Scientist: The target is the bacterial tRNA pseudouridine32 synthase/23S rRNA pseudouridine746 synthase: MSVNNSSITIEVINNNTDFVVIDKPEGVNFHDETDLGQGLFNQVKQQLNLEVLYPVHRLDKMTSGLIIFAKTLACAQWFQQQFEQHTIEKYYLALSDQKPVKKQGLIKGDMVKSRRGMWKLTRSQNNPAITQFFSYTLASKTRLFILKPHTGKTHQIRVALNSIGAPIIGDSYYHSNERSDRGYLHAYAIRFSYCGQRYHFMSSPQSGELFTQQALVQLLMDMGKPWALNWPKIRTRP

The starting nanobody is: EVQLVESGGGVVQPGGSLRLSCVASRITLSIDVMAWYRQTPGNQRDWLATISVIWMIDYADSVKGRFTVSRDNAKNTVYLQMNSLRPEDTALYYCRDYNNGYWGQGTLVTVSS

Backbone model:
């Protein structure tokens, strides 16, 4: 009997003239990792039969969920400006099985390279990574984090949660236990304005035993829209 | 014909540095998603780094922190700066234009004492 992970069809959340929003599967890199396999970029181009496609932001390989591609250069340049100005709201879900030093708040600090492609948070504040979060008990040893990053640095959320003692379940870099069916980080919601129109997209996690359990579904329903939570105002300009 | 031409390969000692260049003829790279790959004998080409028109840059974990990709649109050129080279970095290095599907011919990098 074959394992039920045979093929991945990219779920398209929105497809209009200027941009497409998809739900990226966990474990798919943006790039063709070899010349024999396709990464996310070429899979989207091929599936949608597009001659032109522009990446405008990224997700780590382990991260599932919402990602935007621009279909025109003008749209790509617009998104570049918006990401640089931090006007695009992003909301992530993560699961940890370790007790954090705090259950909600702000994680802010410069990020520096560590070994083996890892990153660390430092006390310096020259060009800080900035992440806000709330969290909820999901099960006796599992905690759901809802995170609002205000910057977009490599591994930012993974490093932020590691820094408070709550590394993400299934994160092979930062979590000591590598026995998991996936990395539990998901790009859950995104909001932005484009050409005078306000957009919001949400996509619940569709894989992983812990992400698909009924307790999580109920918790997300109870939480409601992530942008409606009482996020404290912060200064995000470096 | 459209060509991507890599250069800058050579022999270097462990710990050394090289800068590879990829220049295009008959197409403009300034709006393309460009990538670097490398290949050892008997193996497929492995992805190393990608750069897009809006400065979205990504690296394979094996080279992150040691390699830096950049572009110079005035010269229609993409670069790969390779630092802290190791013997396992010995390979034929290719650039690739994702928008048009073209590959270069490759430039050889040898890291040995």
């Amino acid at each position: 009997m074959s394992v039920n992970n045979s093929s991945i069809t990219i779920e398209v959340i929105n497809n209009n003239t200027d941009f497409v929003v998809i739900d990226k599967p966990e474990g798919v890199n943006f790039h063709d990792e070899t010349d024999l396999g396709q990464g996310l970029f070429n899979q989207v181009k091929q599936q949608l039969n597009l001659e032109v496609l522009y990446p405008v932001h990224r997700l780590d390989k382990m991260t599932s969920g919402l990602i935007i591609f621009a279909k025109t250069l003008a749209c790509a340049q617009w998104f570049q400006q918006q990401f640089e100005q931090h006007t695009i709201e992003k909301y992530y879900l993560a699961l940890s099985d370790q007790k954090p030093v705090k259950k909600q708040g702000l994680i802010k600090g410069d990020m520096v390279k560590s070994r083996r492609g890892m990153w660390k948070l430092t006390r310096s504040q020259n060009n800080p990574a900035i992440t806000q979060f709330f969290s909820y008990t999901l099960a006796s040893k599992t905690r759901l984090f809802i995170l609002k990053p205000h910057t977009g640095k490599t591994h930012q959320i993974r490093v932020a949660l590691n820094s408070i003692g709550a590394p993400i379940i299934g994160d092979s870099y930062y979590h000591s236990n590598e026995r998991s069916d996936r990395g539990y980080l998901h790009a859950y919601a995104i909001r932005f304005s484009y050409c005078g129109q306000r957009y919001h997209f949400m996509s619940s996690p569709q894989s992983g035993e812990l992400f698909t359990q009924q307790a999580l579904v109920q918790l997300l329903m109870d939480m409601g829209k992530p942008w409606a939570l009482n996020w404290p105002k912060i200064r995000t300009r470096p | 014909e459209v060509q991507l031409v890599e250069s800058g390969g050579g022999v270097v000692q462990p710990g050394g540095s090289l800068r590879l260049s990829c220049v295009a003829s008959r197409i403009t790279l300034s709006i393309d998603v460009m990538a670097w790959y490398r290949q050892t004998p008997g193996n497929q080409r492995d992805w190393l780094a990608t750069i897009s028109v809006i400065w979205m840059i990504d690296y394979a974990d094996s080279v992150k922190g040691r390699f830096t990709v950049s572009r110079d649109n005035a010269k229609n050129t993409v670069y790969l700066q390779m630092n802290s080279l190791r013997p396992e970095d010995t390979a034929l290095y290719y650039c690739r234009d994702y928008n048009n599907g073209y590959w270069g011919q490759g430039t050889l990098v040898t890291v040995s004492s």

With each chain numbered sequentially, how does it sit?

Colleague: Every structure and outcome here is a computed prediction, with nothing measured. The binder's CDR2 lies along the target's P55–R58 loop and reaches helical Q80. Framework residues and CDR3 meet the target's H31–L36 loop, and CDR3 also touches target F41.

Scientist: What does D58Q do in CDR2?

Colleague: The modelled interface deteriorates. Binder D58 rests against target H31 and forms a salt bridge with target R58. Glutamine lacks the charge for that pairing, which may be why the variant has no reliable placement.

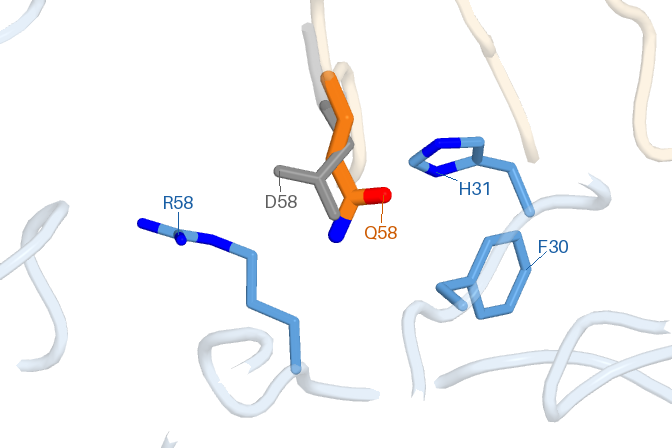
D58Q near target F30, H31 and R58, with the old side chain gray, the new one orange and target residues blue. Throughout, dashed lines are the polar contacts of just the one model drawn; the description keeps to bonds found in a majority of the models.

Scientist: And Y98R, in CDR3?

Colleague: It is predicted to be severely damaging. The tyrosine lies on target F41 and hydrogen-bonds to the backbone of target D32. With arginine, the binding position becomes uncertain. Positive charge may be unwelcome near target K45.

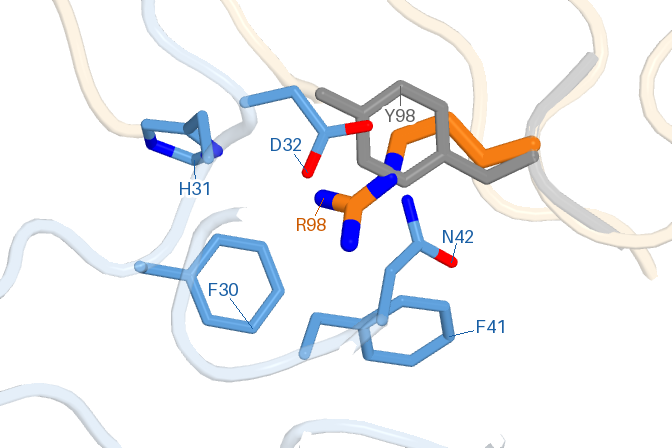
Y98R laid onto the parent's pose, with target F30, H31, D32, F41 and N42.

Scientist: What about N100R, also in CDR3?

Colleague: It comes out ahead in the prediction and becomes the parent. Neither side chain holds on to the target, so the effect is probably indirect. Neighboring N99 gains contact with target V52 and a hydrogen bond to the backbone of target L53, while binder M56 picks up target V56.

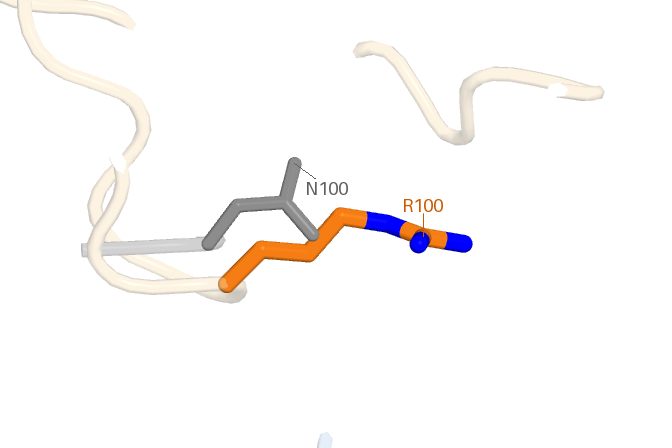
N100R, with no target residue close enough to draw.

Scientist: How does W55Y/N99E fare?

Colleague: This variant is expected to be a much weaker binder, and its docking is unresolved. W55 in CDR2 has no lasting contact, whereas N99 engages target K45, V52 and L53. Glutamate could disturb that arrangement, but the two replacements cannot be judged separately.

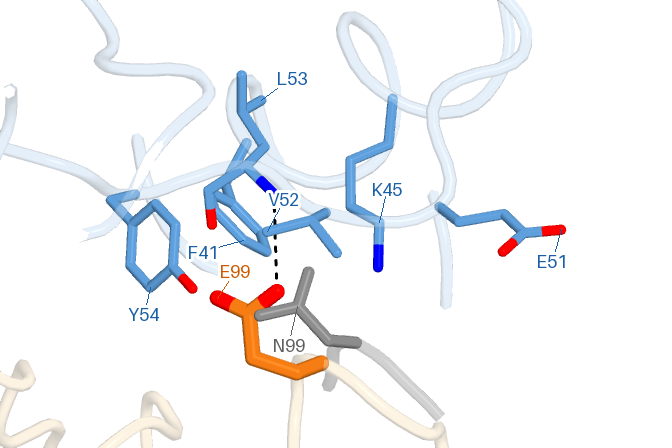
N99E with target F41, K45, E51, V52, L53 and Y54.

Scientist: And D32H/V33I in CDR1?

Colleague: The pair falls behind in the prediction. Isoleucine keeps valine's contacts with target F41 and P55, while histidine gives up aspartate's light touch on target V52 and Y54. Binder S52 leaves target P55, and N99 leaves target V52 and L53. Either replacement could be responsible.

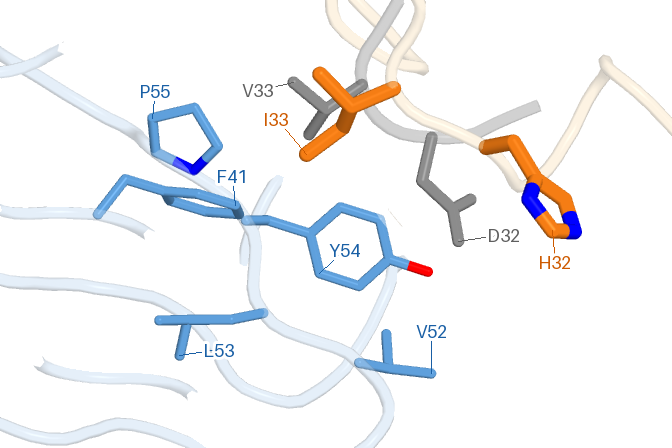
D32H/V33I with target F41, V52, L53, Y54 and P55.

Scientist: What happens with W55R?

Colleague: It is predicted to be deleterious. Where tryptophan has no regular partner, arginine only grazes target Q80, and binder N99 loses target V52. The new charge seems to earn little here.

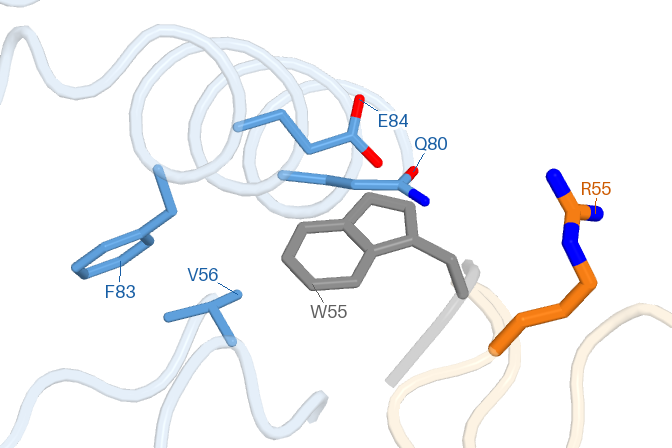
W55R with target V56, Q80, F83 and E84.

Scientist: What does Y98E bring?

Colleague: The modelled interface improves, so it joins N100R in the parent. Tyrosine's packing and hydrogen bond give way to glancing contacts with target F41, N42 and K45. Binder Y37 and W103 settle on target L36, although Y37 and R45 lose hydrogen bonds to that loop's backbone and Q44 leaves L36. Given the arginine result, negative charge may suit the surroundings of target K45, though no salt bridge appears.

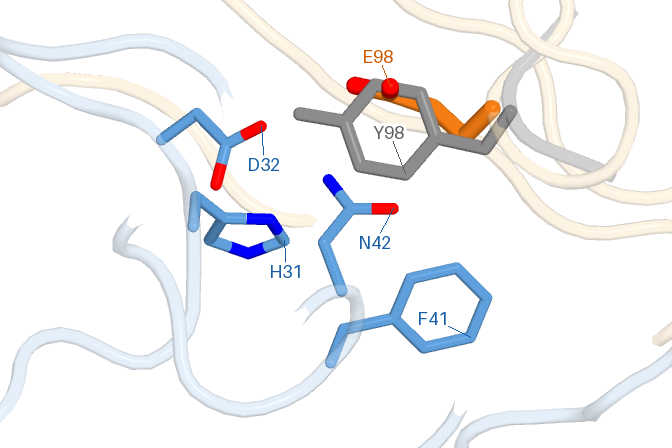
Y98E with target H31, D32, F41 and N42.

Scientist: And G101D, further along CDR3?

Colleague: That is expected to be a weaker binder. Neither residue engages the target. Binder I31 and E98 gain hydrogen bonds to target Y54 and N42, but binder D32, D61 and N99 lose contacts with target Y54, Y173 and V52, respectively. Glycine's flexibility may matter to the loop.

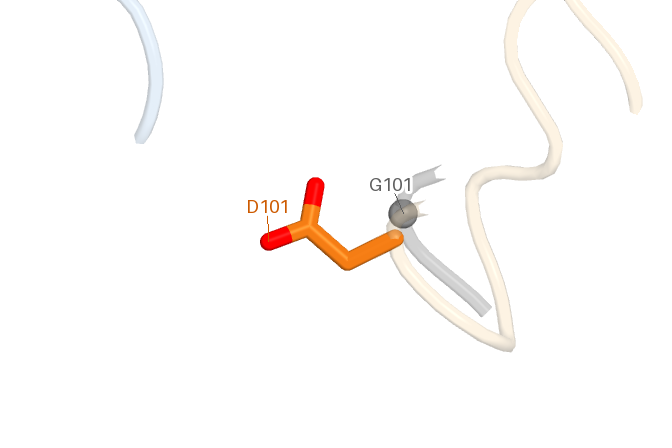
G101D, with no target residue near enough to show.

Scientist: What does W55R do with Y98E present?

Colleague: It comes out far behind in the prediction. Neither tryptophan nor arginine finds a consistent partner, and binder D32 loses target Y54. The contacts do not explain so large a drop.

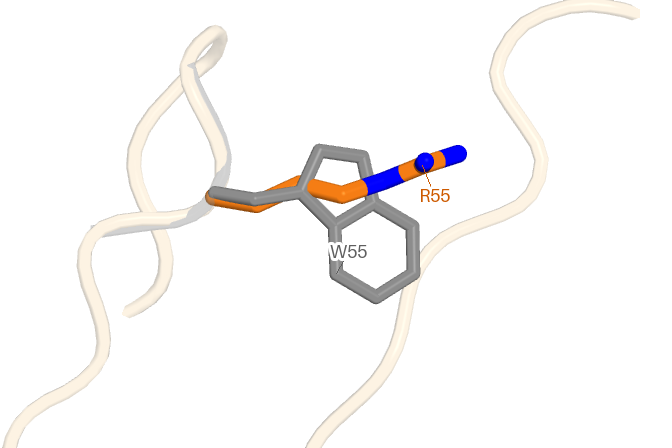
W55R, with no target residue within drawing range.

Scientist: How about N99Y?

Colleague: The modelled interface deteriorates sharply, leaving no dependable binding arrangement. Asparagine fits against target K45 and V52, with hydrogen bonds to K45 through its own backbone and to the backbone of target L53. An aromatic ring is probably too bulky there.

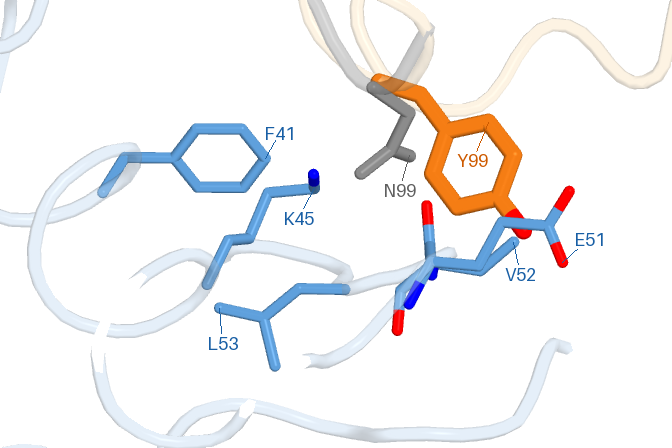
N99Y laid onto the parent's pose, with target F41, K45, E51, V52 and L53.

Scientist: And I54L, in CDR2?

Colleague: It is predicted to be highly deleterious. Leucine keeps isoleucine's contacts with target A76, Q77 and Q80, including the hydrogen bond from its backbone, but misses target V56. Binder V53 also loses target Y54. The side chains are isomers, so isoleucine's branching near the backbone probably matters.

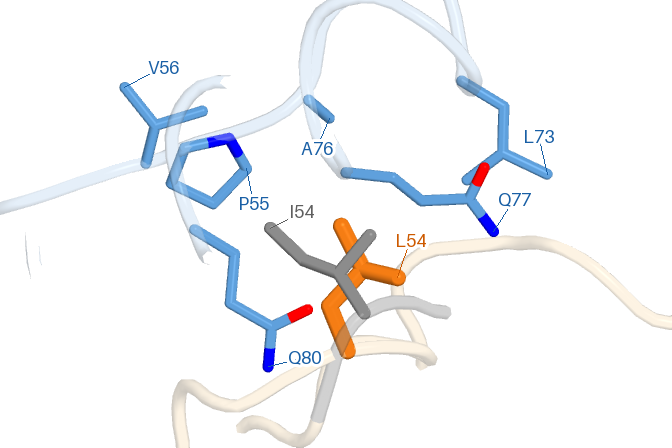
I54L with target P55, V56, L73, A76, Q77 and Q80.

Scientist: What comes of V33A?

Colleague: A much weaker binder is expected, with no trustworthy orientation. Valine only brushes target F41, L53 and P55 in this parent, but it may fill space or support the binder's loops in a way alanine cannot.

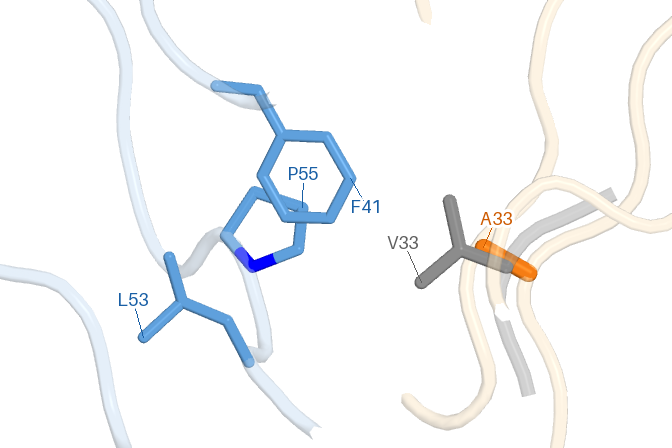
V33A with target F41, L53 and P55.

Scientist: And T50Y in CDR2?

Colleague: That variant lands far behind in the prediction. Threonine both touches and hydrogen-bonds to target H31, whereas tyrosine lies against target F30. Binder V33 gains target P55, but binder D58 loses its own packing and hydrogen bond with H31. The ring apparently disrupts a compact polar cluster.

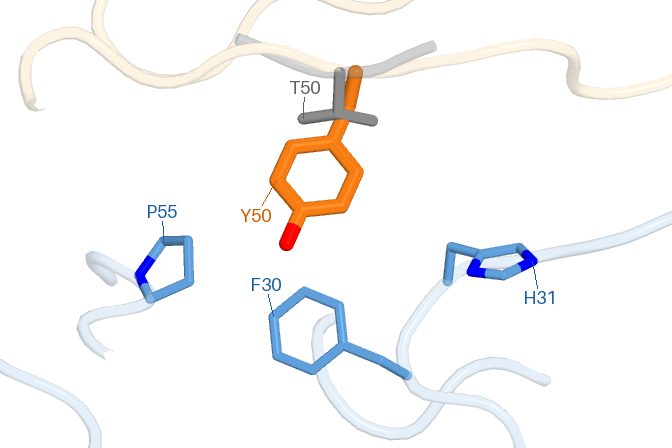
T50Y with target F30, H31 and P55.

Scientist: What about the binder's D32S?

Colleague: It is predicted to be damaging. Aspartate leans on target Y54, and the shorter serine does not. Binder I31, V33 and W55 gain nonpolar contacts, but R96 loses its salt bridge to the target's own D32, and N99 slips off target V52. The gains seemingly do not compensate.

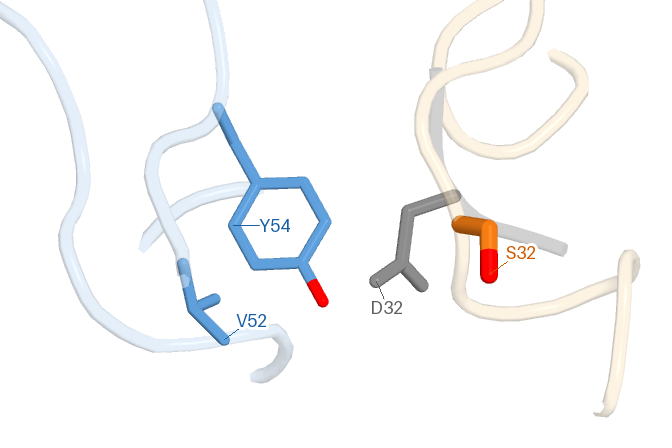
D32S with target V52 and Y54.

Scientist: And D32S/N99Q?

Colleague: Here the modelled interface deteriorates too. Serine again leaves target Y54, which binder V33 picks up. Glutamine preserves asparagine's hydrogen bonds and its contact with target V52, but no longer packs against target K45. Since D32S falls behind alone, glutamine's own effect is unclear.

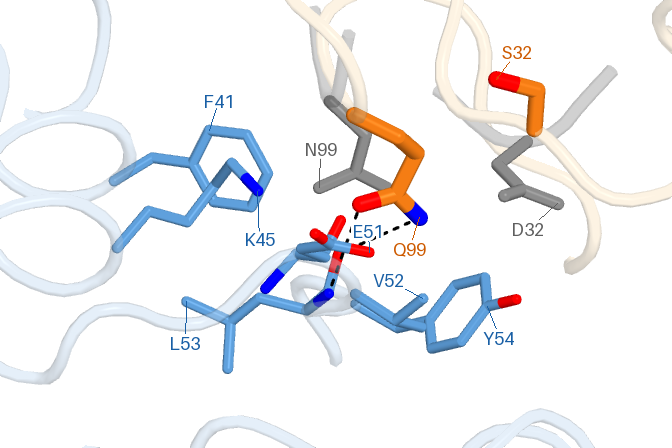
D32S/N99Q with target F41, K45, E51, V52, L53 and Y54.

Scientist: What does S52H/W55R do in CDR2?

Colleague: It comes out far ahead in the prediction and is carried forward. Neither original residue has a stable contact in the parent. Now histidine lies on target P55, while arginine packs along target Q80, hydrogen-bonds to it through its backbone and forms a salt bridge with target E84. Binder I54 gives up target Q77 and its hydrogen bond to Q80, and R96 loses its salt bridge. W55R alone fares badly in the same parent, so histidine may help position the arginine, though S52H is untested alone.

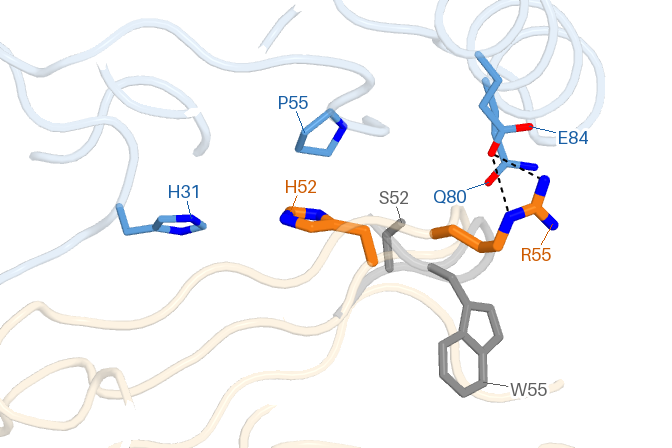
S52H/W55R with target H31, P55, Q80 and E84.

Scientist: Which design is best overall?

Colleague: S52H/W55R/Y98E/N100R, which is far ahead of the start in the prediction and has a confidently modelled interface: EVQLVESGGGVVQPGGSLRLSCVASRITLSIDVMAWYRQTPGNQRDWLATIHVIRMIDYADSVKGRFTVSRDNAKNTVYLQMNSLRPEDTALYYCRDENRGYWGQGTLVTVSS

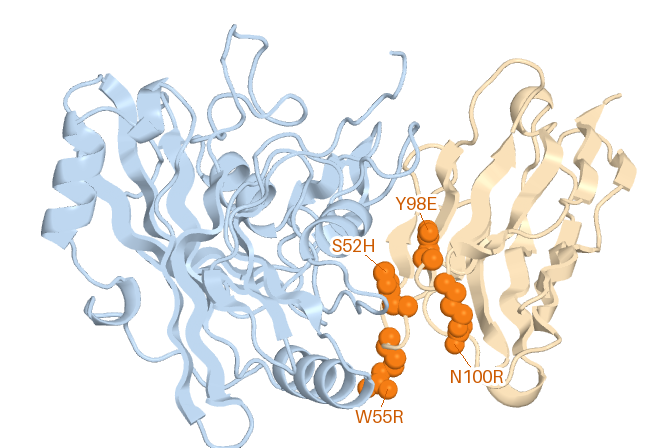
The final complex, with the target pale blue, the binder pale orange and side chains that differ from the start as orange spheres.

Scientist: So what does this target want?

Colleague: The predictions favor a close-fitting CDR2: small, polar T50 at target H31, acidic D58 at target R58, and branched I54 between target V56 and the helix bearing Q80. They favor H52 on target P55 together with R55 reaching target E84. Binder M56 lies along that proline's loop, while framework W47, Y37 and W103 cover the target's H31–L36 stretch, though none of these four is varied.

In CDR3, they favor acidic E98 near target F41 and K45, compact N99 against the backbone of target L53, and R100 and G101 away from the surface. In CDR1, they favor keeping D32 and V33 beside target Y54. They argue against tyrosine at binder positions 50 and 99, arginine at 98, leucine at 54, alanine at 33, losing the acid at 32 or 58, and R55 without H52.